Designing a minibinder against a bacterial acetyltransferase

The target is an acetyltransferase from Pseudomonadota. The site is a patch of strands and loops that mixes hydrophobic and acidic side chains.

Target sequence: MTEPTQPNTRQAQGGEFAVKSFQELTTGELMAIYRLRQQVFIIEQNCPYPDIDESDLSARHVFNSDHSKIVAYARIVTDEFGDFHIGRVVVAATQRHQGLGQSLMKTAIGLCQDRDSQRPIIISAQSYLSSFYQALGFEATGDYYLEDNIPHMRMILAPE

Starting binder, 63 residues: SLEEELKKAREKAEKAAKIPAEKLKEEMKAEGKGKKVEKTQSIWVRVRGIYRRFEVPITIEVD

In silico complex, binder last:
């Protein structure tokens, strides 16, 4: 891996990320997605929990599309109120600090807004990442909690 | 009543605003210079299924 310049906010480019429903994923893509989630959320964070859940079946899966290896991923779930939840946001350790997380999130936000610009976008952020999400326009809600003993806060990107 | 729920939501927002205020204070201390910041912190609280925005004034000073 080369030593890249620290990334600034990067403009999303068409074709940088694939967007697929669960049914559109190939088994290879699903395996790669679950491997990435397991590596970061369970192994790296030393946090045994059931990462795979029923929301994966109805989610839109967002991941890097122009590489032989999936290294960035997020999912979009629409809740019972029609509000969007972006979750399972992950970037492989070797690819961090290069703006990929910002590009991923901007793509996911755009997908939500293209689907319905009048609905808020909700995230459950690990509290130490709140500044990253604030830079993307997310604001705090009154919900602070532990999720698998890791401090979290619910944040919202309001419509418009 | 809705009024009671909104009052409780306001109180929740005021309590929640202390967390970003403490974070900002820690960041200001890391800069090594005294500062005073006055801002309004937006906190969203769900009331009857709808997120409502509460503006909470905060004042932070690091001497």

All structures and binding effects here come from computation, not experiment. Each step makes a change to the template, the best design so far, and is judged against it.

1. Problem: Explain whether K23E, in the binder's first helix, gains or loses affinity. Solution: Neither; predicted affinity is about conserved. K23 hydrogen-bonds to the target's S130 and S131, whereas glutamate only grazes S127 and S130. Those bonds seem to add little, and the template stays.

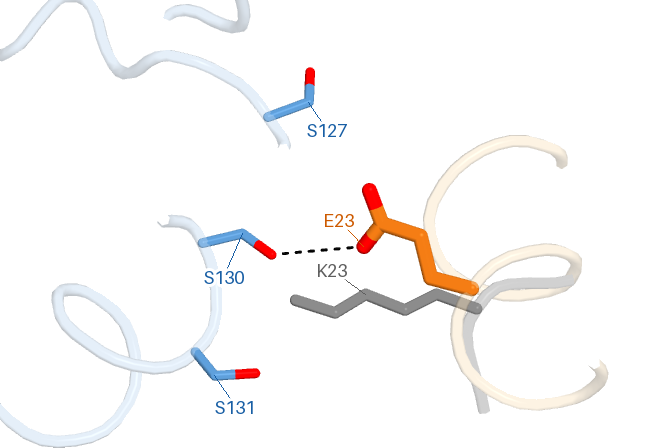
K23E near target S127, S130 and S131, with the old side chain gray, the new one orange and target residues blue. Dashes in these pictures mark polar contacts in a single prediction; the discussion ignores those that don't recur across predictions.

2. Problem: Estimate whether K12A, in the same helix, improves, impairs or maintains binding. Solution: It likely impairs it, so K12 stays. Lysine rests against target G142 and forms a salt bridge with D143. Alanine has neither the reach nor the charge for this, and the variant cannot be placed reliably.

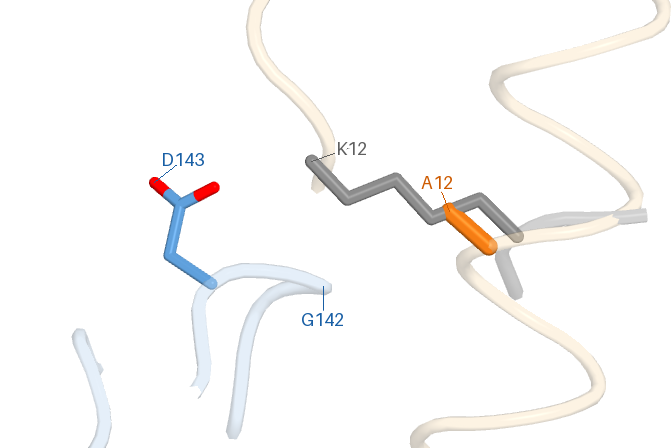
K12A beside target G142 and D143.

3. Problem: What consequence does Y51W, in the binder's second strand, have for binding? Solution: Predicted binding becomes stronger. Tyrosine lies against target I122, T141 and I156. Tryptophan keeps these, reaches P120 and hydrogen-bonds to D83, so its larger ring and NH donor probably suit a hydrophobic patch with an acidic rim. This variant becomes the template.

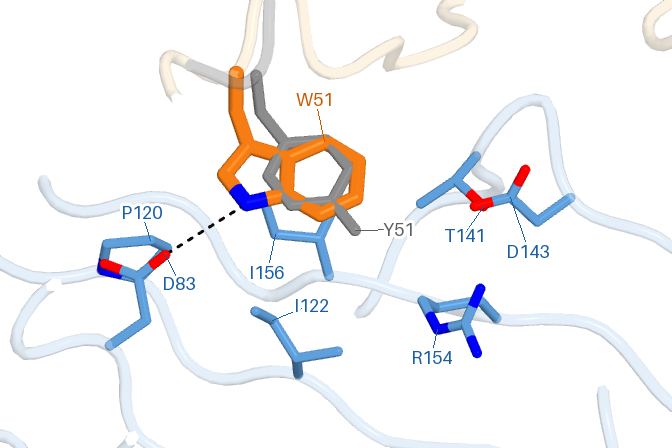
Y51W among target D83, P120, I122, T141, D143, R154 and I156.

4. Problem: Tighter or looser binding after G34K, in a binder loop? Solution: Neither, really, as modelled. Glycine and lysine both lack lasting contact with the target, so the added charge has no evident partner. The template is unchanged.

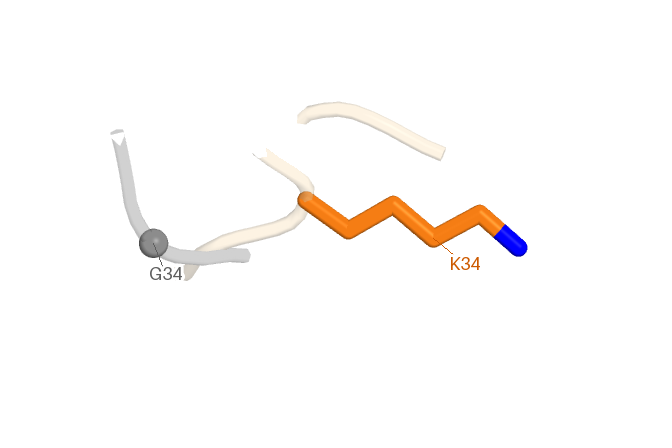
G34K, with the old binder overlaid on the new pose and no target residue near enough to draw.

5. Problem: Would R53Y, in the second strand, be preferred over the template? Solution: No, the template is predicted to bind better and is kept. R53, salt-bridged to target E139 in the starting design, only brushes it in this template. Yet tyrosine leaves the binding mode uncertain, suggesting that even a loosely placed positive charge helps here.

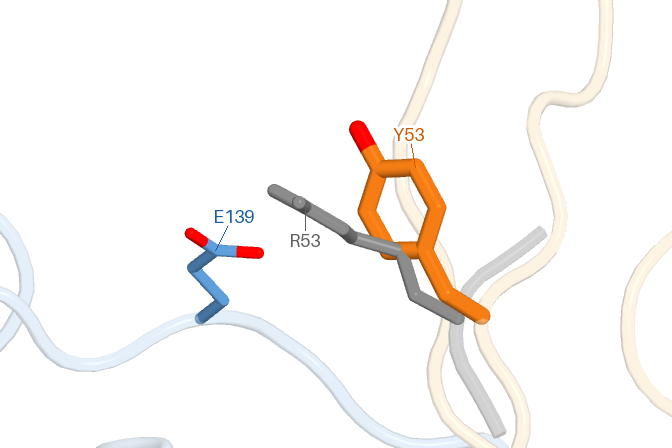
R53Y beside target E139.

6. Problem: Would swapping the template for A16I, in the first helix, improve our hit? Solution: No, it is a large predicted setback, and A16 stays. Alanine sits against target G142 and Y144, while isoleucine yields no trustworthy complex. The branched side chain probably crowds a spot where the helix approaches closely.

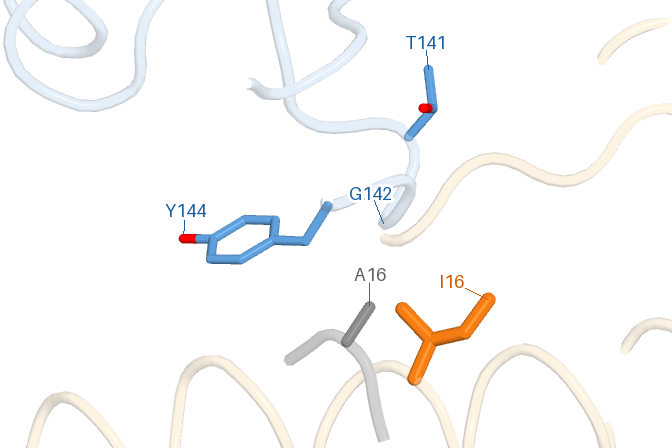
A16I near target T141, G142 and Y144.

7. Problem: Explain whether R53F, in the second strand, gains or loses affinity. Solution: It loses a great deal of predicted affinity and is dropped. Arginine's light contact with target E139 gives way to an unresolved binding mode. Like tyrosine, phenylalanine brings no positive charge to this acid, though the contacts do not explain why it fares worse.

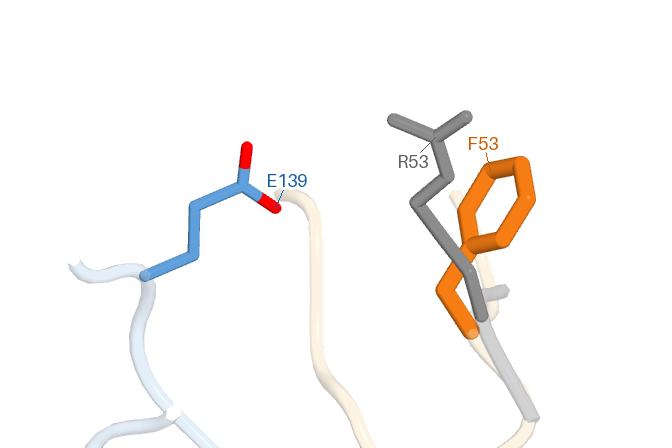
R53F beside target E139.

8. Problem: Estimate whether K12T, in the first helix, improves, impairs or maintains binding. Solution: It likely impairs it, and the template holds. Threonine only skims target G142 and loses lysine's salt bridge to D143. Together with K12A, this suggests that the position needs length and positive charge, and that polarity alone falls short.

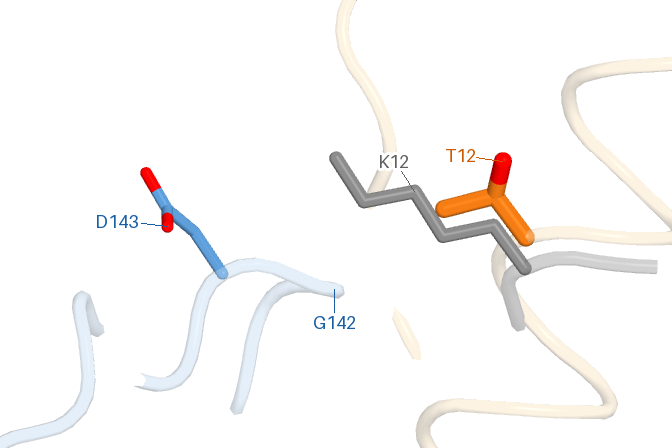
K12T beside target G142 and D143.

9. Problem: What consequence does I19Q, in the first helix, have for binding? Solution: Predicted binding becomes weaker, so I19 stays. Isoleucine leans on target Y144, whereas the glutamine variant finds no dependable placement. A polar amide is probably a poorer partner for that ring than a hydrocarbon.

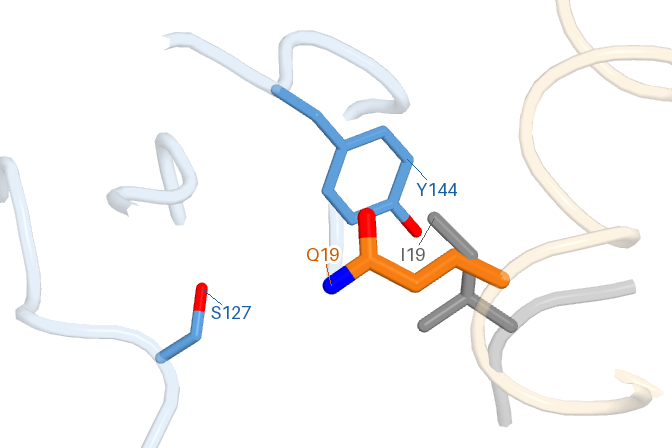
I19Q near target S127 and Y144.

10. Problem: Tighter or looser binding after P20V, in the first helix? Solution: Much tighter, by prediction. Proline hardly meets target Y144, but valine nestles against Y128 and M153. Binder K23 gives up its hydrogen bond to S130 to lie against Y128 and L129, and binder E27 also reaches L129. Valine restores the backbone NH that proline lacks, which may help the helix settle onto this hydrophobic surface. The variant becomes the template.

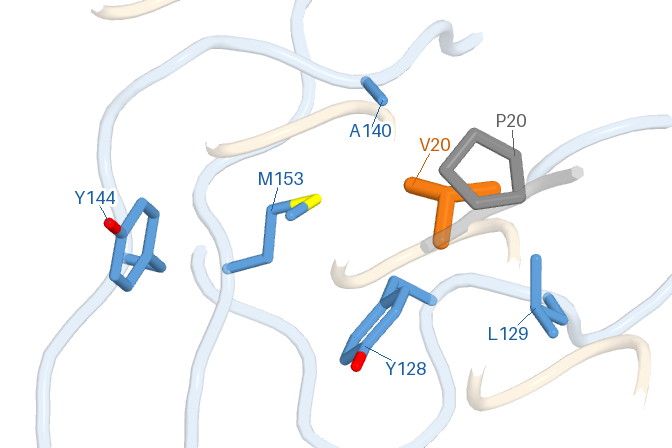
P20V among target Y128, L129, A140, Y144 and M153.

11. Problem: Would S42A, in the binder's first strand, be preferred over the template? Solution: Yes, it is expected to bind better and becomes the template. Serine and alanine both touch target E139 and A140 only lightly, but binder R53 now regains its salt bridge with E139. Removing the hydroxyl may leave room for that pair to form.

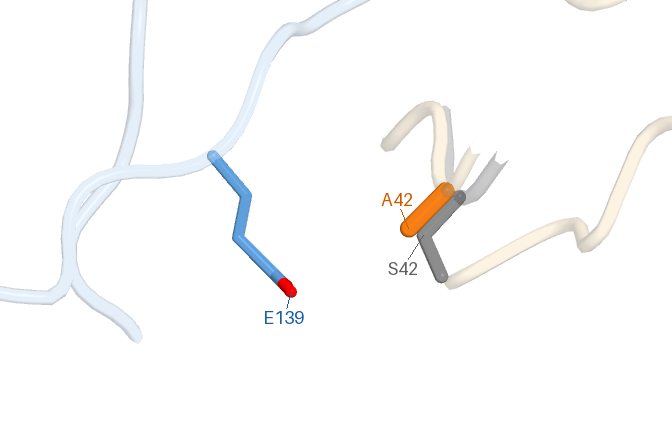
S42A beside target E139.

12. Problem: Would swapping the template for I43A, in the first strand, improve our hit? Solution: No, it is a computed setback, so I43 stays. Isoleucine covers target T141, while alanine merely grazes A140, and binder A16 loses its contact with Y144. The bulk of I43 seems to help seat both strand and helix.

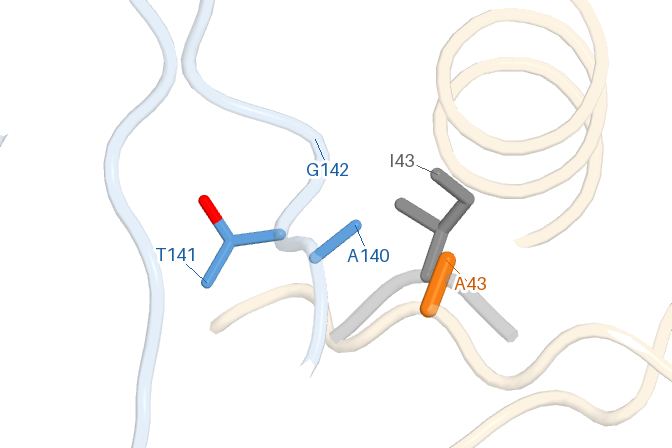
I43A near target A140, T141 and G142.

13. Problem: Explain whether A42E, in the first strand, gains or loses affinity. Solution: Predicted affinity falls sharply, and A42 is kept. Where alanine lightly touches target E139 and A140, glutamate puts a negative charge beside E139, and binder R53 loses its salt bridge. Repulsion is the likely cause, consistent with small, neutral alanine doing best of the residues tried here.

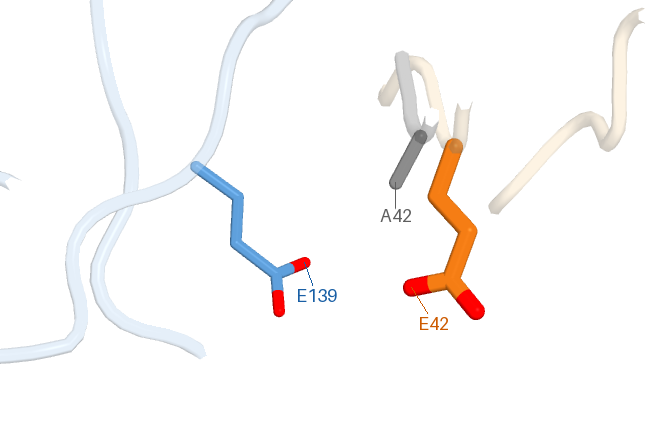
A42E beside target E139.

14. Problem: Estimate whether R53Q, in the second strand, improves, impairs or maintains binding. Solution: It likely impairs it severely, so R53 stays. Glutamine cannot reproduce arginine's salt bridge with target E139, and no convincing complex emerges. Aromatic and polar replacements have both lost ground, which points to charge as what they lack.

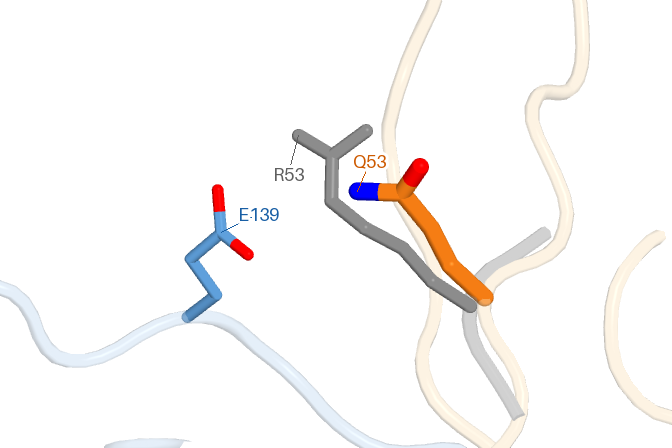
R53Q beside target E139, with the variant overlaid on the earlier design's pose.

15. Problem: What consequence does Q41V, in the first strand, have for binding? Solution: Modelled binding becomes weaker, and Q41 stays. Glutamine only brushes target A140, whereas valine sits against Y144. That looks like a useful hydrophobic contact, so the contacts leave the loss unexplained.

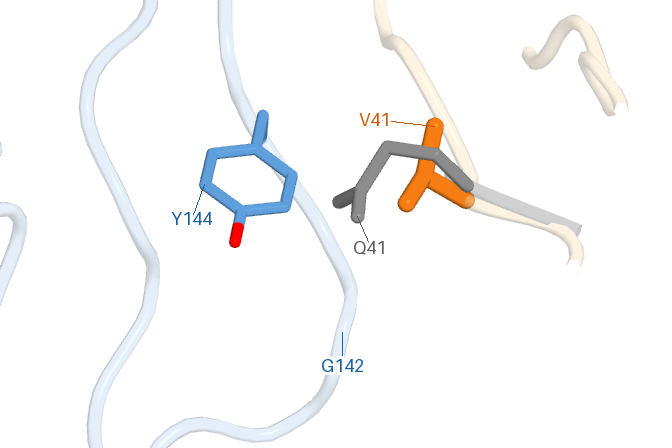
Q41V near target G142 and Y144, with the old binder overlaid on the new pose.

16. Problem: Tighter or looser binding after R46Y, in the first strand? Solution: Far looser, by prediction, so the template holds. Arginine forms salt bridges with target D79 and D83 and lies against F81. Tyrosine keeps no stable contact, and the binder adopts a different pose. The charged grip of R46 probably helps fix its orientation.

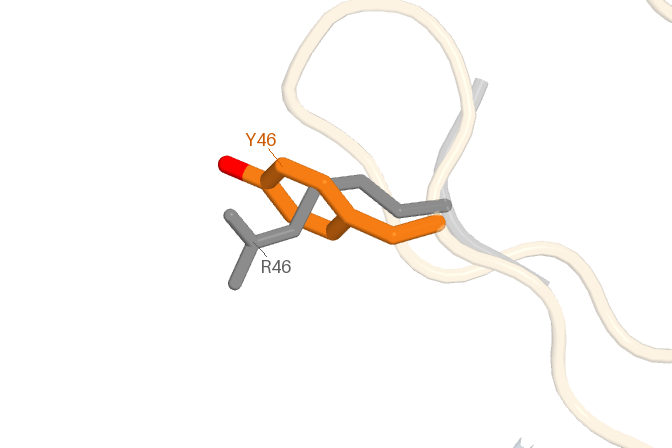
R46Y, with the old binder overlaid on the new pose and no target residue near enough to draw.

17. Problem: Would W44Y, in the first strand, be preferred over the template? Solution: No, the template is computed to bind better and is retained. Both residues make backbone hydrogen bonds with target A140 and G142 and rest on T141, I156 and A158. However, tyrosine only lies against E139, where tryptophan hydrogen-bonds to it. That lost bond, perhaps along with the smaller ring, plausibly explains the difference.

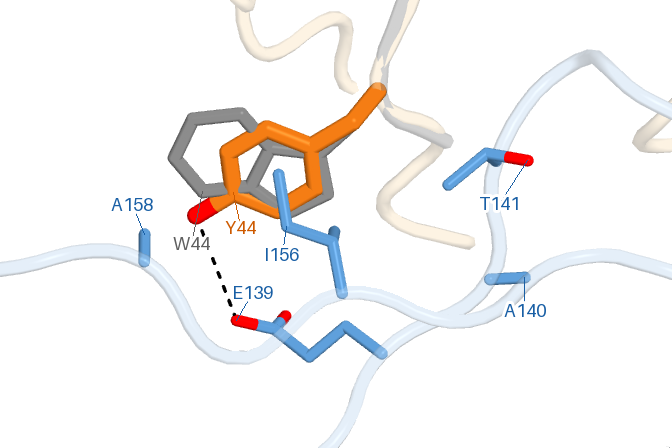
W44Y among target E139, A140, T141, I156 and A158.

The best design overall is P20V/S42A/Y51W, predicted to bind far better than the start and with a confidently modelled interface.

Final sequence: SLEEELKKAREKAEKAAKIVAEKLKEEMKAEGKGKKVEKTQAIWVRVRGIWRRFEVPITIEVD

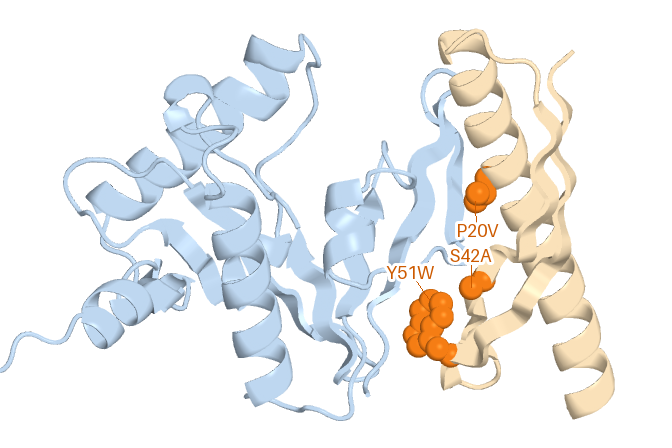
The final complex, with the target pale blue, the binder pale orange and side chains that differ from the start shown as orange spheres.

What does this target want? The predictions favor a binder strand paired with the target backbone at A140 and G142, with binder W44 and W51 covering the patch around T141 and I156 and hydrogen-bonding to its acidic edges. They favor positive charges facing the target's acids: K12 at D143, R46 at D79 and D83, and R53 at E139. Hydrophobic bulk suits binder I19 against Y144, V20 against Y128 and M153, and I43 against T141, while binder positions 16 and 42 do best with alanine.

The predictions argue against removing those positive charges, placing an acid beside target E139, crowding position 16, making position 19 polar, shrinking 43 or 44, or keeping proline at 20. An added hydrophobic contact is no guarantee of a gain, as Q41V shows.